Interviewer: The starting design is an antibody Fv against a putative pterin-4-alpha-carbinolamine dehydratase.

Target: MTERLSDTARKTVLGPLLDNGWELLGDRDAMRKTFKFKDFTEAFGWMTRAAMFAEKWDHHPEWSNTYNTVVVTLTTHDVDGLSALDAKLARKMDGL

Starting design: VH: QVQLVQSGAEVKKPGASVKVSCKASGYTSTDHIMHWVRQAPGQGLEWMGYIFPFLDLINYHQNFKDRVTMTRDTSISTAYMELSRLRSDDTAVYYCARDGSYSGDKLKDYPWGQGTTVTVSS VL: DIVMSQSPSSLSASVGDRVTITCKSSQSYQSLLRNVDLLAWYQQKPGKSPKLLIYWASRRASGVPDRFSGSGSGTDFTLTISSLQPEDFATYYCQQYGLILTFGQGTKLEIK

In silico complex, binder last:
Amino acid sequence: MTERLSDTARKTVLGPLLDNGWELLGDRDAMRKTFKFKDFTEAFGWMTRAAMFAEKWDHHPEWSNTYNTVVVTLTTHDVDGLSALDAKLARKMDGL
Amino acid sequence: QVQLVQSGAEVKKPGASVKVSCKASGYTSTDHIMHWVRQAPGQGLEWMGYIFPFLDLINYHQNFKDRVTMTRDTSISTAYMELSRLRSDDTAVYYCARDGSYSGDKLKDYPWGQGTTVTVSS
Amino acid sequence: DIVMSQSPSSLSASVGDRVTITCKSSQSYQSLLRNVDLLAWYQQKPGKSPKLLIYWASRRASGVPDRFSGSGSGTDFTLTISSLQPEDFATYYCQQYGLILTFGQGTKLEIK
């Protein structure tokens, strides 16, 4: 049931995320943000809290963790692009 | 294909409220923006606002923000626009319009409701 | 806020004529995903909801005849009807979308 964000929706939905450090990828309809923490324990704890919402919404990020740094890429494979689910998870991640 | 079916015509007195419904025929994901647009007799199209409940996004045009409320009941696939403290210049046809759906780069669907005539007279 | 200005406000023309309607916006709006202008053209007949003709400034919506074409970029846009038909007498609106919906004031196309 998930669809790609329409042209009508994209500026409204993605604009605030871009202002808050998310960036659009040039080669995919996807967005990425790098999160930095004090140390590994804070990064992993943050990832655990984010994973709870990812599982609740059945929508999982492409992400990696190196020490205090987590790189998150969001996209919806079923529609080959950004959907409202990507935005929902991104907004949650920004507030954790 | 999604069709939007709106509630029937309404006649109201100044100071009253009106609530227009817009039901999606078939099914509709909550991950679409629903716009409301009105048109006074002989006039152009006037955007009133949108709602996107999936993301808790709402934006009302400044001219309406103190009088309009837009809601959605997902259990019956129905959006609502309520306008309060009606005046004679609120007489218009009110439309719901959903944001477009695409298949690849082609616009598949950009539905408008049939319109609901609201007449405000003393 | 965004202002959309159409020209002319009304137009009289005959069947077979070439008709041009212009639209100017106070700001440019482009898609975040691709390099296209978020501008549409609508046709509206009395008692009917608006019908989409053109999106992305120049792409015809499904089922729209080839005589309708859109052009322009940035803040200046044009709708052209290459050979006017009887069913084309209507009011035409430009619309910028992407954040909110902003409509031009309309161009009423009447039979001469």

How does it sit?

Designer: Its heavy chain (HC) lays hydrophobic CDR-H2 residues across target Val13 and the helix carrying Ala84 to Arg91. CDR-H3 and the light chain (LC) surround the target's Glu3 to Thr12 stretch. Numbering is sequential along each chain. All structures and binding outcomes here are computed, not measured.

Interviewer: Call the best design so far the template. HC His32 hydrogen-bonds to target Glu3, LC Leu33 touches target Arg10 and Asp29, and LC Leu38 touches target Asp7. Do His32→Tyr, Leu33→Ile and Leu38→His together leave predicted binding unchanged?

Designer: No, predicted binding goes down. With no reliable pose, the cause is unclear.

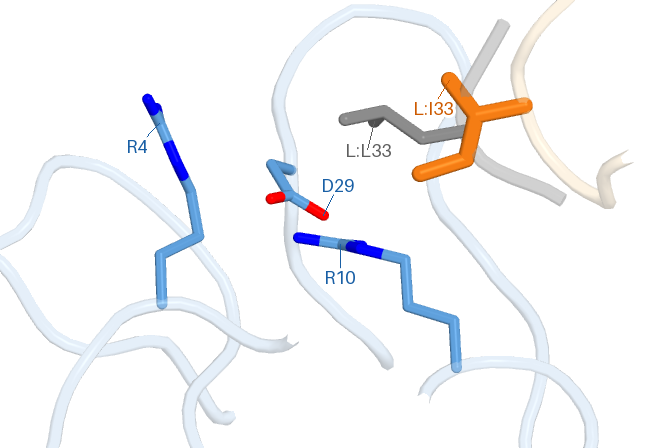
LC Leu33→Ile near target Arg4, Arg10 and Asp29, with the old side chain gray, the new orange and the target blue. Here and below, any dashes link polar atoms that lie close in one sampled model; the description keeps to bonds found in a majority of the models.

Interviewer: HC Phe54 covers target Ala84, Leu85 and Lys88, HC Leu57 meets target Val13 and Arg91, and HC Asp99 hydrogen-bonds to target Ser6. Claim: the Phe54→Gly, Leu57→Trp, Asp99→Thr mutant matches the template. True or false?

Designer: False; it is predicted to bind far worse. Its placement is uncertain, but losing the ring may empty a hydrophobic contact.

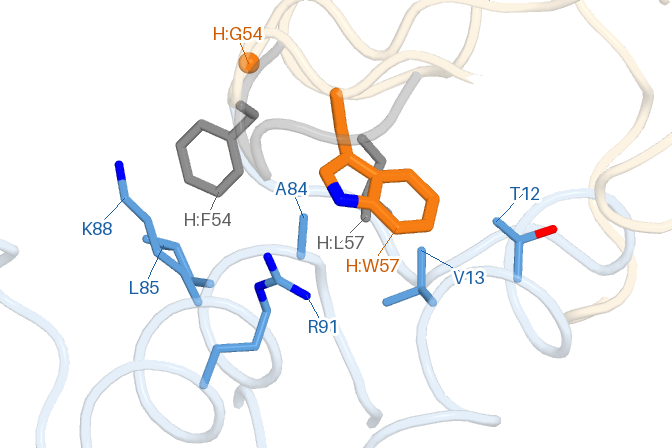
HC Phe54→Gly and Leu57→Trp, overlaid on the template's pose, near target Val13, Leu85, Lys88 and Arg91.

Interviewer: How do HC Asp31→Ile and Phe54→Trp fare? They replace that same ring and an aspartate grazing the target's first residues and Ala84.

Designer: Far worse in the prediction, without a dependable pose. Tryptophan may be too large, though either change could be responsible.

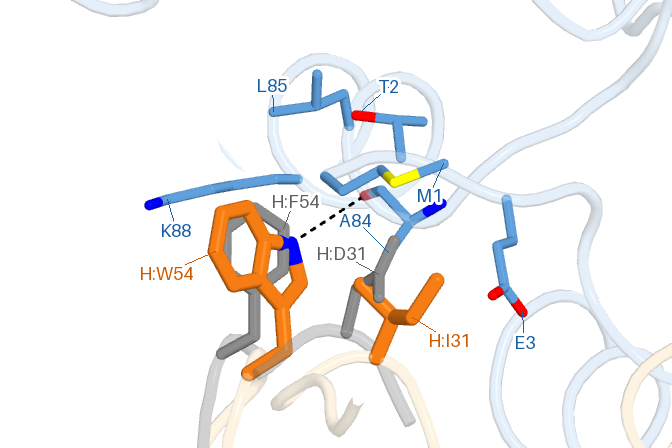
HC Asp31→Ile and Phe54→Trp near target Met1, Glu3, Ala84 and Lys88.

Interviewer: HC Tyr102 rests against target Ser6 and hydrogen-bonds to target Asp7. Does Tyr102→Ala help, with LC Leu33→Val beside target Arg10 and Asp29?

Designer: No, modelled binding is worse. The pose is unresolved, but both shorter side chains plausibly lose contact.

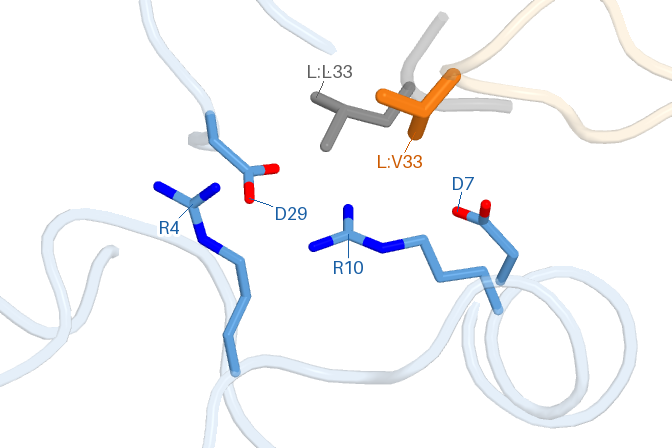
LC Leu33→Val near target Arg10 and Asp29.

Interviewer: Do HC Tyr102→Phe and LC Gly98→Ala leave things unchanged? That glycine skims target Asp7, Thr8, Lys11 and Thr12.

Designer: No, predicted binding falls, and the pose is doubtful. The missing hydroxyl may cost the bond to target Asp7, or the added methyl may crowd the helix.

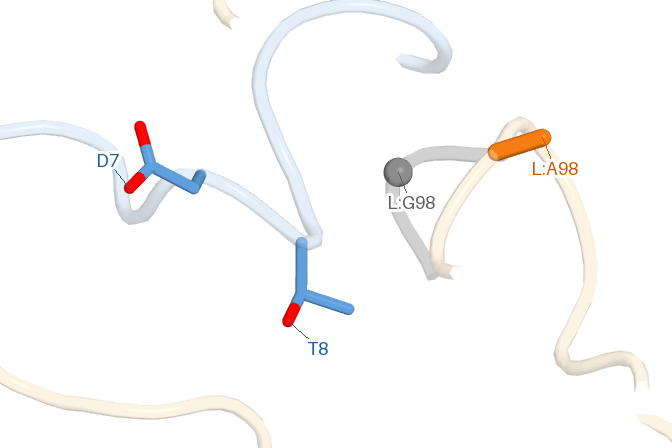
LC Gly98→Ala, overlaid on the template's pose, near target Asp7 and Thr8.

Interviewer: HC Ser101 hydrogen-bonds to target Glu3, and LC Tyr97 leans on target Thr8. Claim: Ser101→Arg with Tyr97→Ile makes little difference. True or false?

Designer: False; predicted binding is far better, and this becomes the template. The arginine forms a salt bridge with target Glu3, while the isoleucine fits against target Asp7 and Thr8. HC Tyr50 and Asp99 gain hydrogen bonds, though LC Ser31 loses one. Charge pairing or better seating on the helix could explain it.

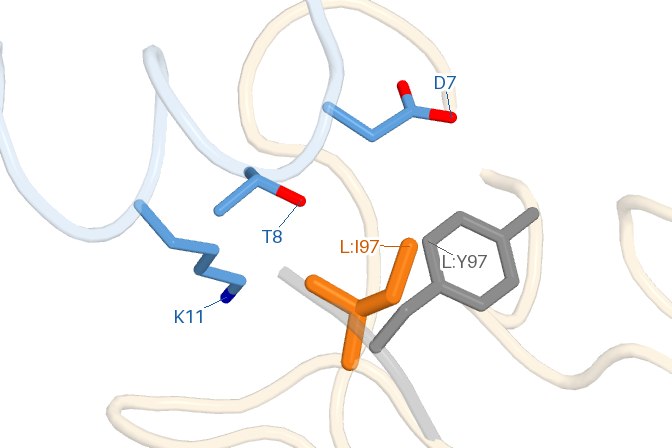
LC Tyr97→Ile near target Asp7, Thr8 and Lys11.

Interviewer: LC Arg34 lies near the equally positive target Arg4, and LC Leu39 has no lasting target contact. How does Arg34→Tyr with Leu39→Phe fare?

Designer: About equally in the prediction, so the template stays. The tyrosine hydrogen-bonds to target Arg4, and the phenylalanine stays out of contact. Removing the apparent repulsion brings no clear gain here.

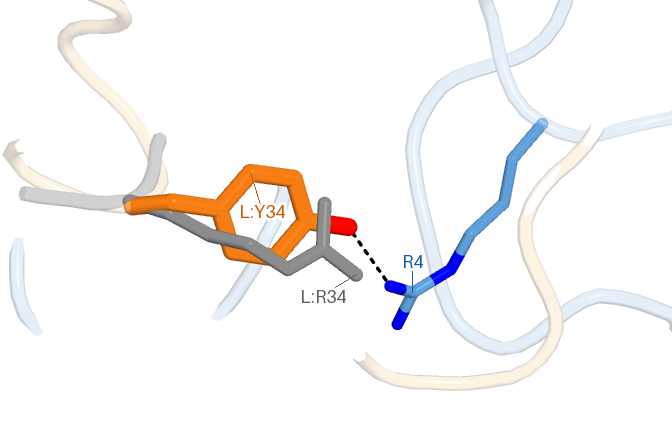
LC Arg34→Tyr near target Arg4.

Interviewer: Does LC Arg34→Tyr help alongside HC Arg101→Ser and LC Ile97→Tyr, reverting the residues on target Glu3, Asp7 and Thr8?

Designer: No, predicted binding is worse. The bond to target Arg4 forms, but the salt bridge becomes a hydrogen bond, and LC Tyr97, HC His35 and HC Tyr50 no longer press on target Thr8. Either loss may matter.

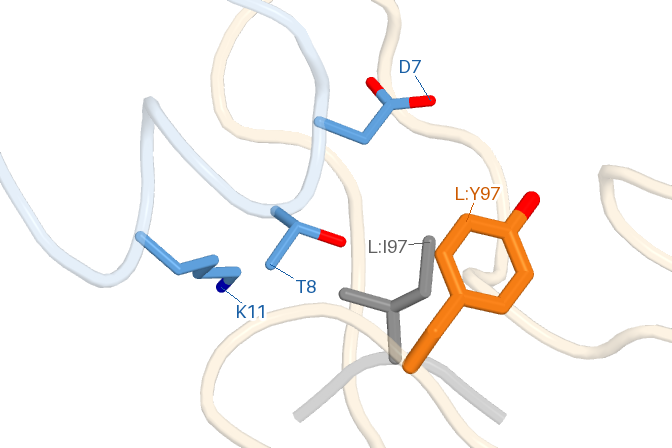
LC Ile97→Tyr near target Asp7, Thr8 and Lys11.

Interviewer: HC Ser29 grazes target Met1 and Glu3, HC Ile33 sits on target Thr8 and Ala9, and HC Gly100 brushes target Ser6. Are Ser29→Tyr, Ile33→Thr and Gly100→Tyr neutral together?

Designer: No, computed binding drops sharply, with no trustworthy pose. Added bulk or lost hydrophobic contact might be responsible.

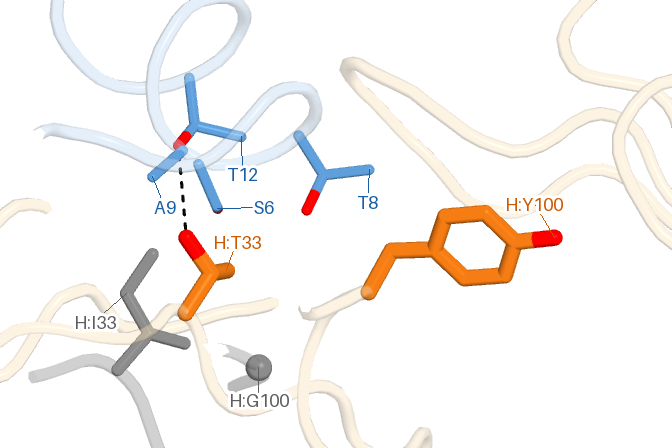
HC Ile33→Thr and Gly100→Tyr near target Ser6, Thr8 and Ala9.

Interviewer: HC Leu57 touches target Val13 and Arg91, and HC Asp99 now hydrogen-bonds to target Ser6 and Thr8. Claim: Leu57→Trp with Asp99→Ser matches the template. True or false?

Designer: False; it is predicted to be far worse, its placement unsettled. Both mutants with this tryptophan also lose the aspartate, so crowding and lost hydrogen bonds remain inseparable explanations.

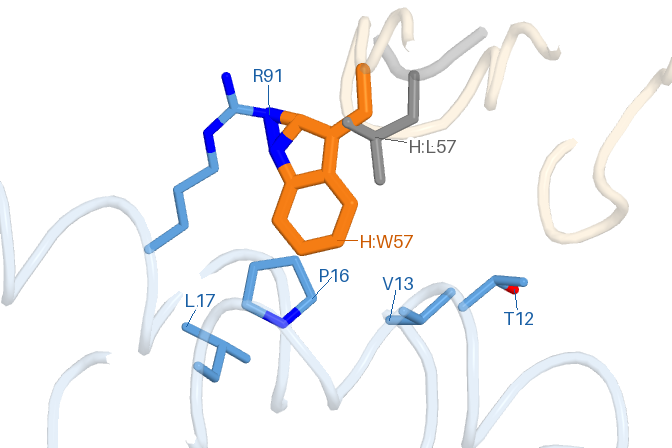
HC Leu57→Trp near target Val13, Pro16 and Arg91.

Interviewer: HC Arg101 pairs with target Glu3, HC Ser103 has no stable contact, and LC Ser31 just reaches target Asp7. How does the Arg101→Asn, Ser103→Trp, Ser31→Arg mutant fare?

Designer: Far worse, by prediction. No clear pose shows why, though large replacements for the serines may fit poorly.

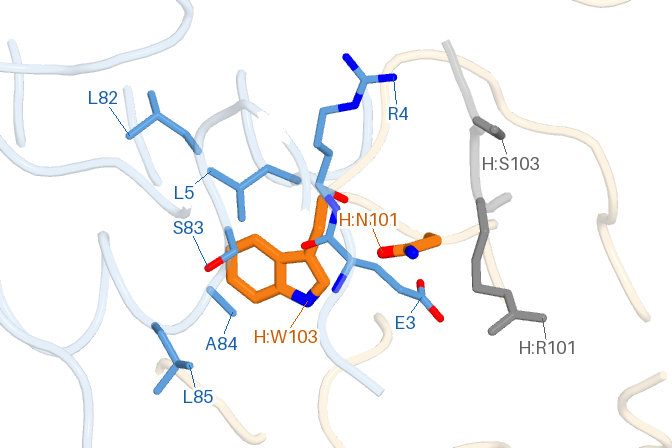
HC Arg101→Asn and Ser103→Trp, overlaid on the template's pose, near target Glu3, Arg4 and Leu5.

Interviewer: Does HC Ser29→Phe, at the edge of target Met1 and Glu3, help when HC Arg101→Ser and LC Ile97→Tyr again revert the salt bridge and helix contact?

Designer: No, predicted binding is far worse, and the pose is uncertain. The reversions undo a large gain, so phenylalanine cannot take all the blame.

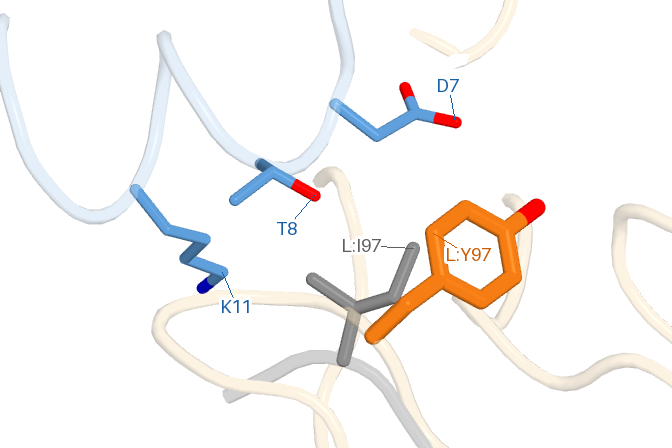
LC Ile97→Tyr, overlaid on the template's pose, near target Asp7, Thr8 and Lys11.

Interviewer: Do HC Ser29→Ile and Gly100→Ile leave things unchanged? The old residues only skim target Met1, Glu3 and Ser6.

Designer: No, modelled binding falls steeply. There is no convincing pose, but branched side chains might distort these loops.

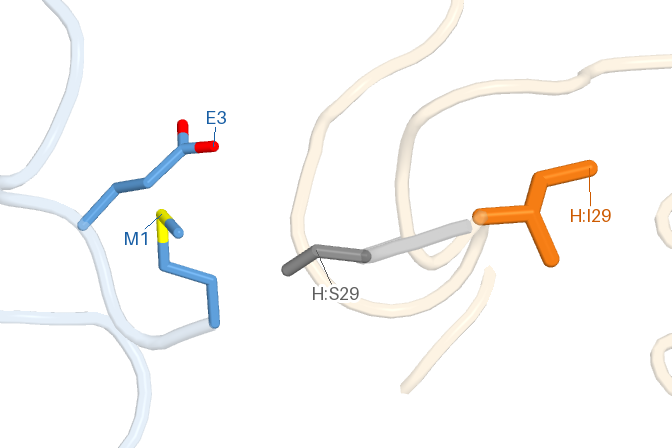
HC Ser29→Ile, overlaid on the template's pose, near target Met1 and Glu3.

Interviewer: Take HC Ile33→Thr, on target Thr8 and Ala9, with HC Ser103→Tyr, outside steady contact. Claim: this equals the template. True or false?

Designer: False; it is predicted to bind worse. The threonine only grazes target Ser6 and Ala9, and the tyrosine finds no partner. HC Leu57 loses its packing, although HC Arg98 gains a salt bridge to target Glu3. Lost hydrophobic contact probably outweighs that gain.

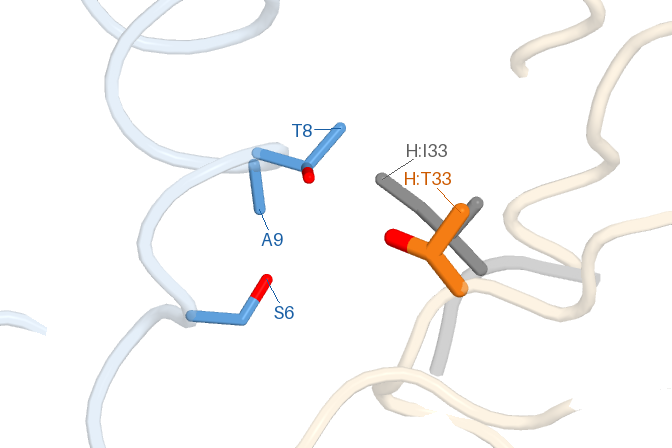
HC Ile33→Thr near target Ser6, Thr8 and Ala9.

Interviewer: How does HC Arg101→Ser, replacing target Glu3's partner, fare with LC Arg34→Tyr, near target Arg4, and the noncontacting LC Leu39→Phe?

Designer: Better in the prediction, making it the template. The serine hardly reaches target Glu3, the tyrosine hydrogen-bonds to target Arg4, and the phenylalanine remains out of contact. The LC pair alone is about neutral, so serine appears preferable in this setting, for reasons the contacts don't reveal.

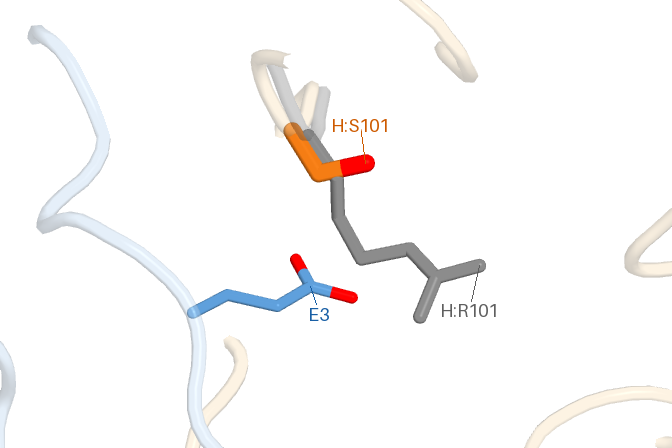
HC Arg101→Ser near target Glu3.

Interviewer: HC Gly100 brushes target Ser6, and LC Gln30 has a backbone hydrogen bond to target Lys11. Do Gly100→Arg and Gln30→Lys help?

Designer: Yes, predicted binding goes up, and both join the template. Their own contacts stay the same, but HC Tyr102 settles against target Arg4, Leu5 and Ser6, while some packing on target Thr8 is lost. The benefit may be indirect.

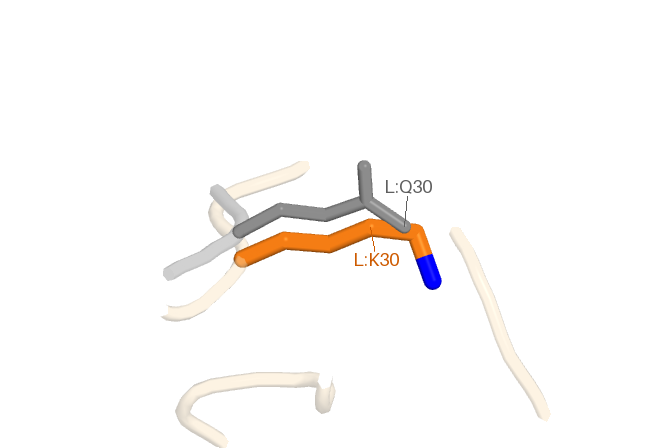
LC Gln30→Lys, with no target residue close enough to draw.

Interviewer: LC Ser31 and Leu101 lightly touch target Asp7 and Thr8, respectively. Do Ser31→Thr and Leu101→Tyr leave things unchanged?

Designer: No, predicted binding drops greatly. The threonine's contact stays marginal, while the tyrosine presses on target Thr8 and hydrogen-bonds to it. HC Phe52 and LC Ile97 lose contacts, suggesting that the ring displaces the binder.

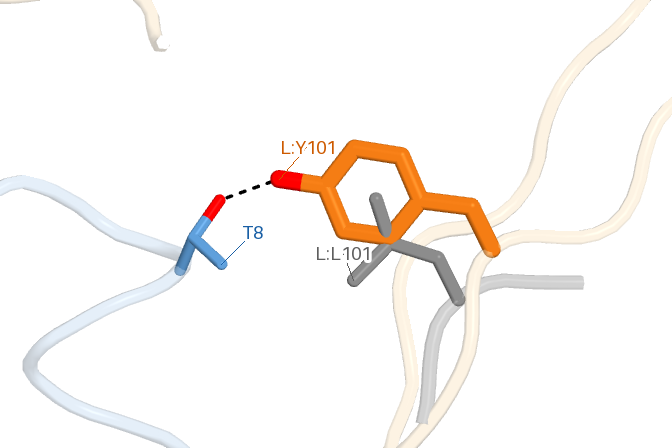
LC Leu101→Tyr near target Thr8.

Interviewer: Which design comes out best?

Designer: The one carrying HC Gly100→Arg and LC Gln30→Lys, Arg34→Tyr, Leu39→Phe and Tyr97→Ile. It is predicted to bind far better than the start, with a confidently modelled interface.

Its sequence: VH: QVQLVQSGAEVKKPGASVKVSCKASGYTSTDHIMHWVRQAPGQGLEWMGYIFPFLDLINYHQNFKDRVTMTRDTSISTAYMELSRLRSDDTAVYYCARDRSYSGDKLKDYPWGQGTTVTVSS VL: DIVMSQSPSSLSASVGDRVTITCKSSQSYKSLLYNVDLFAWYQQKPGKSPKLLIYWASRRASGVPDRFSGSGSGTDFTLTISSLQPEDFATYYCQQIGLILTFGQGTKLEIK

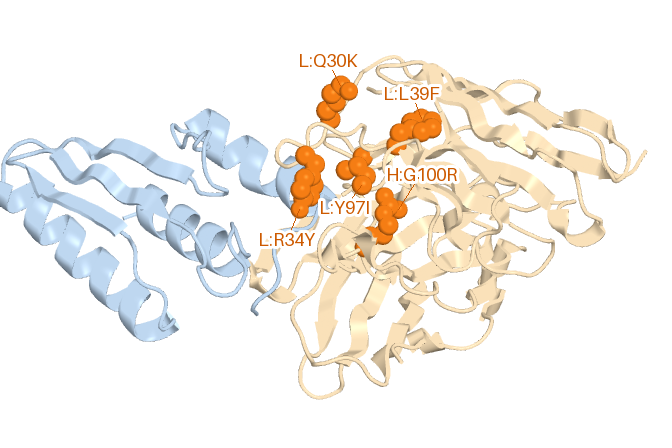
The final complex, with the target pale blue, the binder pale orange and side chains differing from the start as orange spheres.

Interviewer: What does this target want from a binder?

Designer: The predictions favor hydrophobic cover on its helices: HC Ile33 on target Thr8 and Ala9, HC Phe52, Phe54, Leu55 and Leu57 over target Val13 and the Ala84 to Arg91 face, and compact LC Ile97 against target Asp7 and Lys11. LC Leu33 and Leu38 extend that cover.

They also favor hydrogen-bonding partners: HC Asp99 for target Ser6 and Thr8, HC Tyr50 for target Thr12, HC Tyr102 and LC Trp56 for target Asp7, and LC Tyr34 for target Arg4. HC Arg98 pairs with target Glu3, and HC position 101 can stay small.

They argue against trimming these contacts, or adding bulk at HC positions 29, 54, 57 and 103 or LC position 101. Those warnings come from combined changes, so each is tentative for any single position.